A phenylalanine, wedged in sequence between a histidine and an aspartate, is the most distinctive residue at this site. The target is a metallo-beta-lactamase domain-containing protein from unclassified Deltaproteobacteria, and the binder is an 86-residue helical minibinder. Every structure and outcome here is a computed prediction, with no binding experiment behind it.

Target sequence: MHIKQIVVGPMQNFAYLLWDHDTKEGAIIDPGWEHEKLLKEAERLGLRIIAVLLTHTHFDHLQDLEPLLRKISAPVYVHEHEAKTLPSSAKTVTTRDGSKIVLGKSEVLCHHTPGHSPGCQCFEVDDILVTGDTLFIDSCGRIDLPGSDPKAMKTSLAKLVLFREQLVVYPGHDYGETPTATLGEQKKTNPYLRK

Starting binder: MSKLEKILETLLKLARKIAENGAEDYAVANFILFIEFLGKLKSRDAYNVLKDLEEAFKEIEKEYNADPELAQFVYDAIEEGMKKAQ

Predicted complex (target, then binder):
Amino acid sequence: MHIKQIVVGPMQNFAYLLWDHDTKEGAIIDPGWEHEKLLKEAERLGLRIIAVLLTHTHFDHLQDLEPLLRKISAPVYVHEHEAKTLPSSAKTVTTRDGSKIVLGKSEVLCHHTPGHSPGCQCFEVDDILVTGDTLFIDSCGRIDLPGSDPKAMKTSLAKLVLFREQLVVYPGHDYGETPTATLGEQKKTNPYLRK
Amino acid sequence: MSKLEKILETLLKLARKIAENGAEDYAVANFILFIEFLGKLKSRDAYNVLKDLEEAFKEIEKEYNADPELAQFVYDAIEEGMKKAQ
Repeated sequence: MHIKQIVVGPMQNFAYLLWDHDTKEGAIIDPGWEHEKLLKEAERLGLRIIAVLLTHTHFDHLQDLEPLLRKISAPVYVHEHEAKTLPSSAKTVTTRDGSKIVLGKSEVLCHHTPGHSPGCQCFEVDDILVTGDTLFIDSCGRIDLPGSDPKAMKTSLAKLVLFREQLVVYPGHDYGETPTATLGEQKKTNPYLRK
Repeated sequence: MSKLEKILETLLKLARKIAENGAEDYAVANFILFIEFLGKLKSRDAYNVLKDLEEAFKEIEKEYNADPELAQFVYDAIEEGMKKAQ
């Protein structure tokens, strides 16, 4: 699997292209802004976009979803706790903890990580971990919004601490000193993962 | 439609959802996040969008006979955003 991090919009968001090298079957993750930029890059890479994956449904992660769906026909994967936030035009596929999404020859594993929102999830494949707004480089998602749950966030972060250290964290926002970091590095430097 | 008009339209839709149906978590969270985004821009344009939103919401409040507490929440959020945008 390959991943491309793309800075989109005015809120320091990262969207992602995630694809199987052999088949060029891929997904767009969190198309919050600039859907045309995302599609141009997918075309440049020769990708066949077969899915849209949402880490959660805050507006800055899905705002450009409807315009995107007018240009591509792909199911939208979202955690079951946030599926009702999607427009009726979306071909919604709900996920839960342990759900798998097939891209080419690979399977993307969904991890339910509630706290920032009820349906926050991370996507794992190979050494890739897309964390949305659950975990950032050297910080974590805020927990002071309606639908946030500080106790659930604590549990979700403790779950991530148990994950393989070689996983590379791909966050939802460009808030850290680096755009990505290994989970092993984050276990040492991120105050929300350190004990 | 300009970027500002799209932002105002989005905020009005969220404000209507709050006024009509109560404080659904996703609508309130998105409204707060959008207002905070505009406040962080610290621009006259962001301030004017928030001011236009406040004026338009007065008509929504009357038209939908909004709950006074929910209407006050919307006004408080907009005013906080305008303060931050200055």

That phenylalanine is target F59, which the binder initially meets with its second helix. Each design mutates the template, meaning the best binder so far, and is compared with it.

## Design 1

Q: Helix 2 changes Y to F at position 26, E to R at 36 and F to Y at 37. Y26 touches target T85, E36 forms a salt bridge with target R142, and F37 lies against target P10 and M11. How is affinity affected?

A: Predicted affinity falls sharply, and the template stays. No reliable pose emerges. Placing arginine opposite R142 plausibly turns attraction into repulsion.

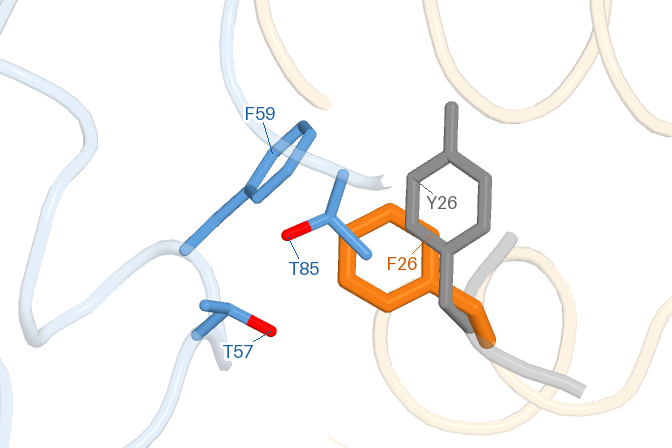
Y to F at position 26 near target T57, F59 and T85, with the old side chain gray, the new one orange and target residues blue. In every panel, a dashed line is a polar contact in that particular model; the text goes by what most predictions agree on, which may be fewer bonds.

## Design 2

Q: Helix 2 changes A to D at position 29, L to K at 33 and F to L at 34. A29 grazes target H58, L145 and P146, L33 meets H58, F59 and L145, and F34 meets F59. Is association disrupted?

A: Yes, severely, by prediction, so the mutations are dropped. The binder finds no convincing placement, perhaps because charges are costly to bury on this largely nonpolar patch.

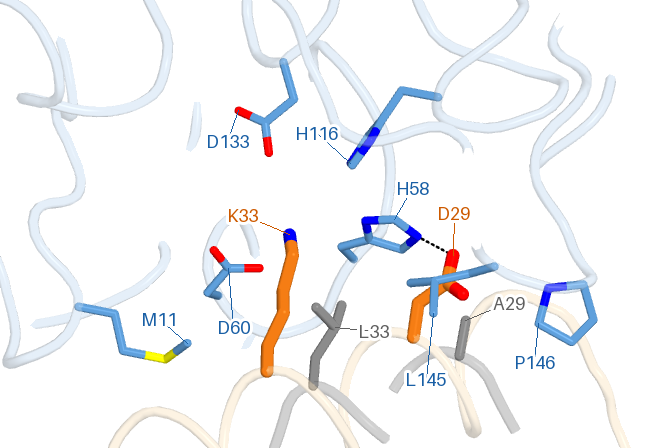
L to K at position 33 and A to D at 29, near target H58, D60 and L145.

## Design 3

Q: Helix 2 changes D to N at position 25, I to V at 32 and E to M at 36. D25 rests on target P146 and G147, I32 on L145 and P146, and E36 pairs with R142. Will the binder engage more strongly?

A: No, far less strongly in the model, and the template stands. The pose is uncertain. Methionine cannot form the salt bridge, and valine may cover less of L145.

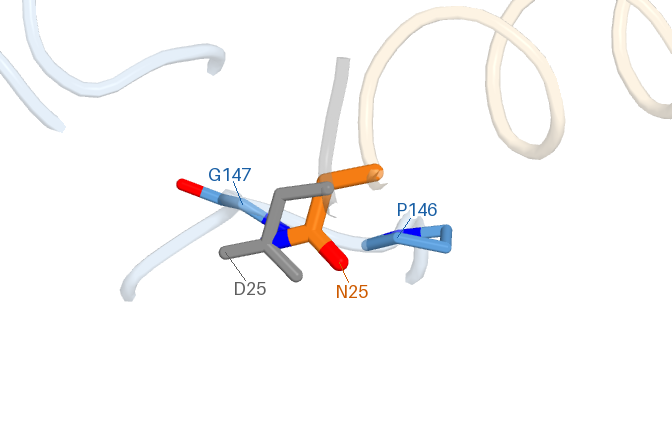
D to N at position 25, beside target P146 and G147.

## Design 4

Q: Helix 2 changes A to M at position 29, N to W at 30, L to T at 33 and E to Q at 36. A29 skims target H58, L145 and P146, N30 hydrogen-bonds to the F59 backbone, L33 covers H58, F59 and L145, and E36 pairs with R142. Does the hold loosen?

A: Yes, the predicted hold is greatly reduced, and nothing is kept. With no dependable pose, crowding at 29 and 30 and lost contacts at 33 and 36 are only guesses.

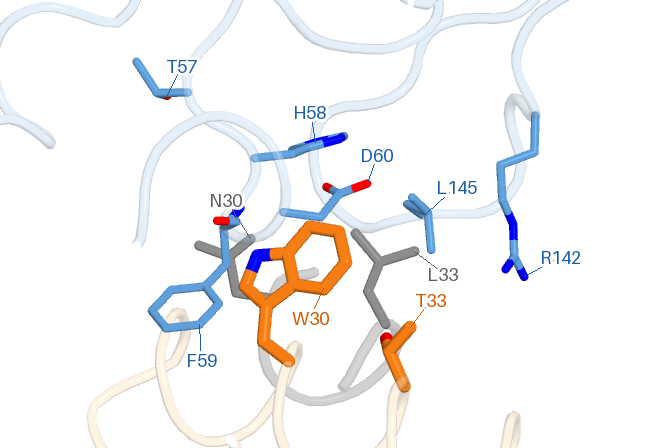
N to W at position 30 and L to T at 33, near target H58, F59 and L145.

## Design 5

Q: The mutations are N to L at position 21 in helix 1, A to Y at 23 in the following loop, and Y to F at 26. Of these, only Y26 has a steady contact, with target T85. Any binding benefit?

A: Yes, a large predicted benefit, making this the template. L21 meets target K84, Y23 brushes T85, and F26 nestles among T57, H58, E82 and T85. The binder shifts, bringing its I7, T10 and L11 onto target W33, Q63 and F59 respectively. Recruiting helix 1 may explain the gain, though no mutation is isolated.

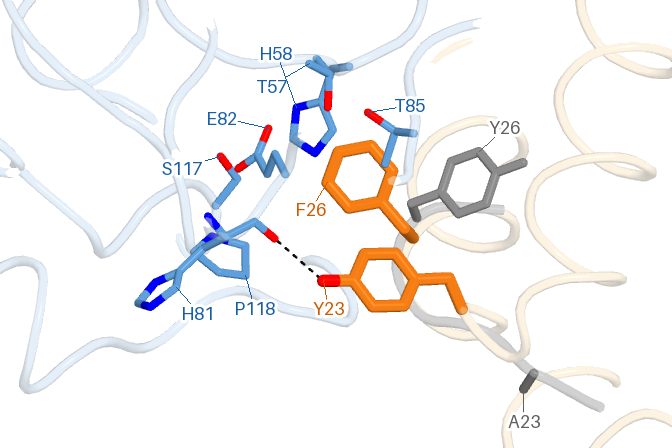
Y to F at position 26 and A to Y at 23, near target T57, H58, E82 and T85.

## Design 6

Q: The mutations are F to L at position 26 and F to R at 73, in helix 4. F26 contacts target T57, H58, E82 and T85, while F73 grazes P146. What's the verdict?

A: Favourable: predicted binding improves, and both are carried forward. L26 retains only T85, but R73 lies against target P146 and hydrogen-bonds to the D144 backbone. Arginine's long, hydrogen-donating side chain may suit that loop.

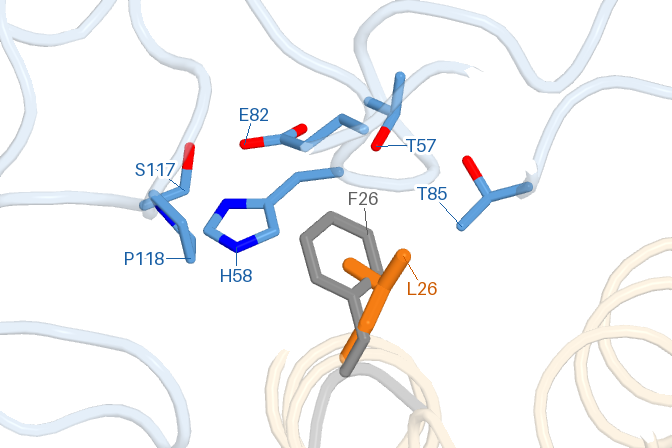
F to L at position 26, near target T57, H58, E82 and T85.

## Design 7

Q: Helix 2 changes D to N at position 25 and L to A at 26. D25 touches target P146 and G147, and L26 touches T85. What happens to affinity?

A: Computed affinity drops steeply, so the template remains. N25 keeps its partners, but A26 scarcely reaches T85. Binder N30 gains contacts while I7, L11 and I18 lose theirs, suggesting that helix 1 is less well seated.

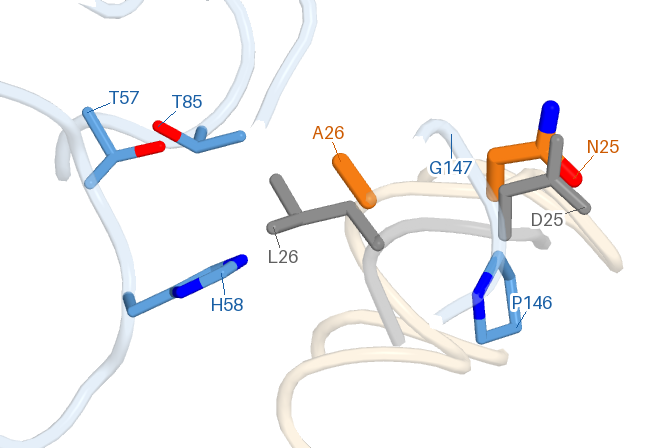
D to N at position 25 and L to A at 26, near target T85, P146 and G147.

## Design 8

Q: The mutations are L to Y at position 14 and K to Y at 17 in helix 1, A to M at 27 in helix 2, and E to K at 54 in helix 3. L14 grazes target L62 and T85, K17 hydrogen-bonds to the L86 backbone, and the others lack steady contacts. Is association disrupted?

A: No, predicted association is promoted, and this becomes the template. Y14 rests on target L62 and hydrogen-bonds to the T85 backbone. Y17 lies along L86 and P87, bonding to the L86 and S88 backbones. M27 and K54 make no steady contact, so the tyrosines, each pairing a ring with a hydroxyl, are the likelier contributors.

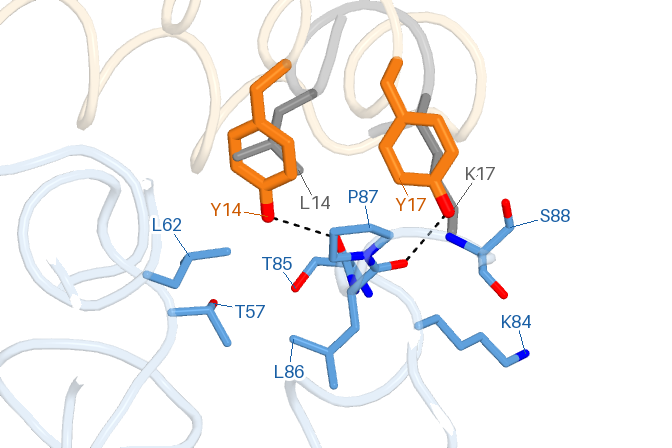
K to Y at position 17 and L to Y at 14, near target L62, T85, L86, P87 and S88.

## Design 9

Q: Helix 2 changes D to L at position 25, A to W at 29 and N to I at 30. D25 meets target P146 and G147, A29 meets L145, and N30 bonds to the F59 backbone. Will engagement strengthen?

A: No, it is predicted to be much weaker, and the design is discarded. No trustworthy pose forms. Tryptophan may not fit, and isoleucine's side chain cannot hydrogen-bond.

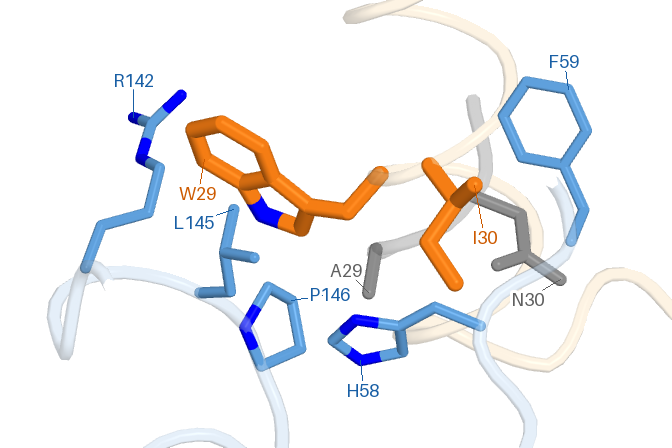
N to I at position 30 and A to W at 29, near target H58, F59 and L145.

## Design 10

Q: The mutations are Y to M at position 17, E to D at 36 and F to Y at 37. Y17 grips target L86 through S88, E36 pairs with R142, and F37 covers P10 and M11. Is the hold reduced?

A: Yes, greatly, in the model, so the template is retained. D36 and Y37 preserve their contacts, but M17 has no steady partner. The binder shifts and its I7 and T10 leave target F59, possibly because helix 1 has lost an anchor.

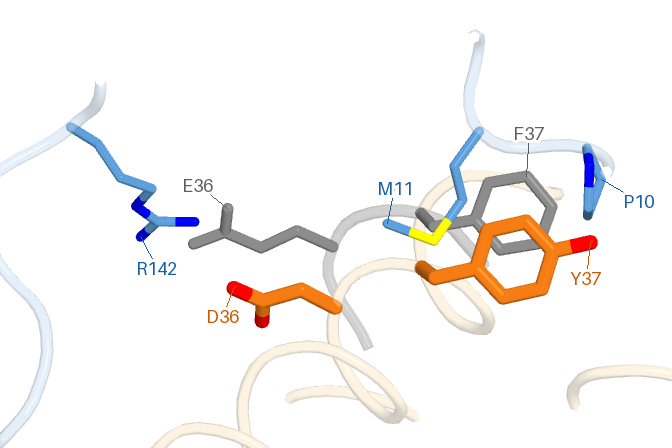
F to Y at position 37 and E to D at 36, near target P10, M11 and R142.

## Design 11

Q: Helix 2 changes A to N at position 29 and I to R at 32. Both original residues lean on target L145. Is there a binding benefit?

A: None. The pair is a major predicted liability and is dropped. No credible pose results; polar side chains probably suit L145 poorly, and R32 may repel target R142.

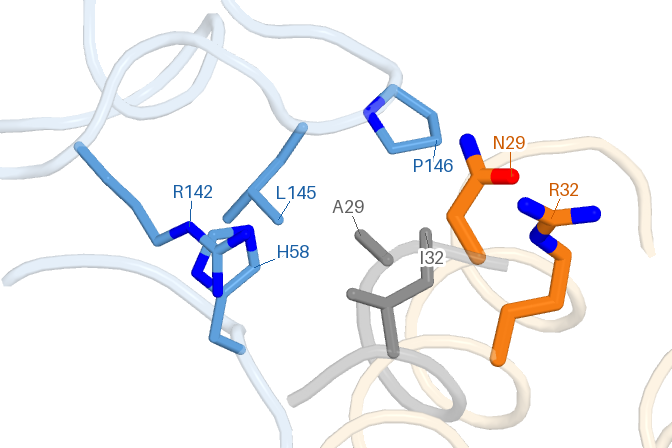
A to N at position 29 and I to R at 32, near target R142, L145 and P146.

## Design 12

Q: The mutations are Y to K at position 23 and L to E at 70, in helix 4. Y23 now lies against target K84 and T85, and L70 against P146. What's the verdict?

A: Unfavourable, with far weaker predicted binding, so the template stays. Neither new residue makes steady contact, and the binder shifts, losing contacts from I7 and T10. The charged side chains seem poor substitutes for the nonpolar surface removed.

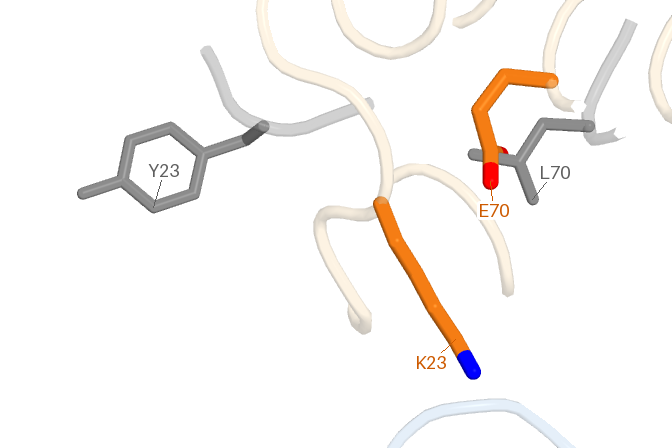
Y to K at position 23 and L to E at 70, with the old binder superposed on the new pose and no target residue near enough to draw.

## Design 13

Q: The mutations are L to Q at position 11, Y to W at 23 and R to S at 73. L11 touches target F59, Y23 touches K84 and T85, and R73 holds D144 and P146. How does affinity respond?

A: Predicted affinity decreases, and the mutations are set aside. Q11 still meets F59, but W23 and S73 lack steady contacts, and binder Y14 and Y17 lose hydrogen bonds. Serine is probably too short, and an aromatic ring alone seems insufficient at 23.

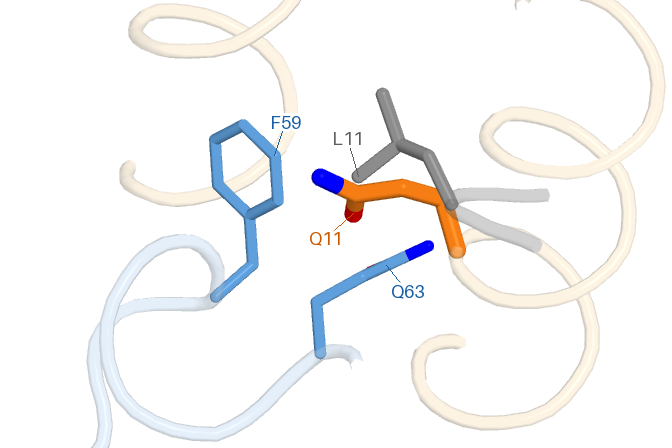
L to Q at position 11, near target F59 and Q63.

## Design 14

Q: The mutations are Y to V at position 23 and E to Q at 36. Y23 rests on target K84 and T85, and E36 pairs with R142. Is association disrupted?

A: Yes, badly, according to the prediction, and the template is unchanged. V23 loses its partners, Q36 only hydrogen-bonds to R142, and the binder shifts. The pattern resembles design 12, suggesting that Y23 helps set the pose.

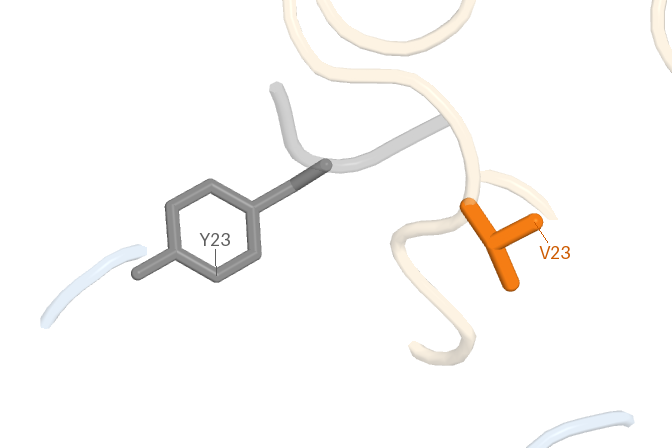
Y to V at position 23, with the old binder superposed on the new pose and no target residue near enough to draw.

## Design 15

Q: The mutations are L to F at position 26, V to I at 28, E to H at 36 and R to T at 73. L26 meets target H58 and T85, V28 meets P146, E36 pairs with R142, and R73 holds D144 and P146. Will the binder engage more strongly?

A: No, much less strongly by prediction, so none is kept. F26 adds target T57 and I28 keeps P146, but H36 hardly reaches R142 and T73 loses contact. Those lost polar links are the likelier cause.

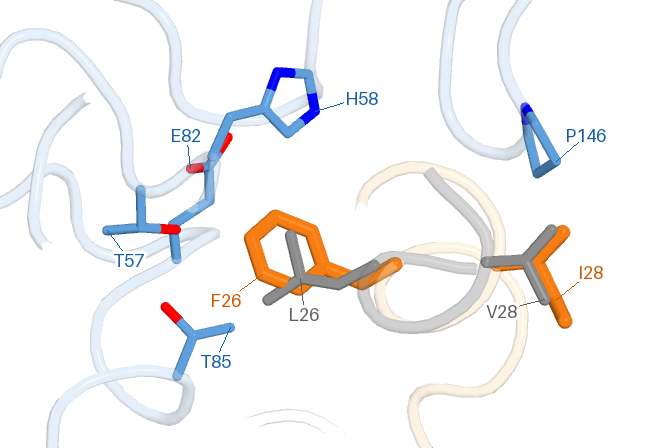
L to F at position 26 and V to I at 28, near target T57, H58, T85 and P146.

## What the predictions favor

Design 8, which builds on designs 5 and 6, is the best overall. It is predicted to bind far better than the starting binder, with a confidently modelled interface.

Final binder: MSKLEKILETLLKYARYIAELGYEDLMVANFILFIEFLGKLKSRDAYNVLKDLKEAFKEIEKEYNADPELAQRVYDAIEEGMKKAQ

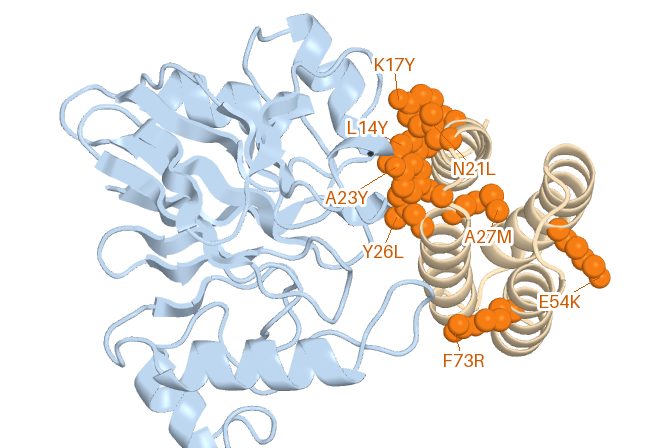
The final complex, target pale blue and binder pale orange, with side chains that differ from the start shown as orange spheres.

Because mutations always come in groups, preferences at single positions are inferences. Around target F59, the predictions favor binder I7, T10 and L11, with N30 bonding to the backbone. Along target K84 to S88, they favor tyrosines at binder positions 14, 17 and 23, and leucine at 26.

Target L145 and P146 appear to want nonpolar partners at binder positions 28, 32, 33 and 70, a small alanine at 29, and D25 alongside. Binder E36 supplies a negative charge for target R142, R73 reaches the D144 backbone, and F37 covers P10 and M11.

The predictions argue against bulk or polarity at binder position 29, charges at 32, 33 and 70, short side chains at 26 and 73, and giving up Y17, Y23, D25, N30 or the acid at 36.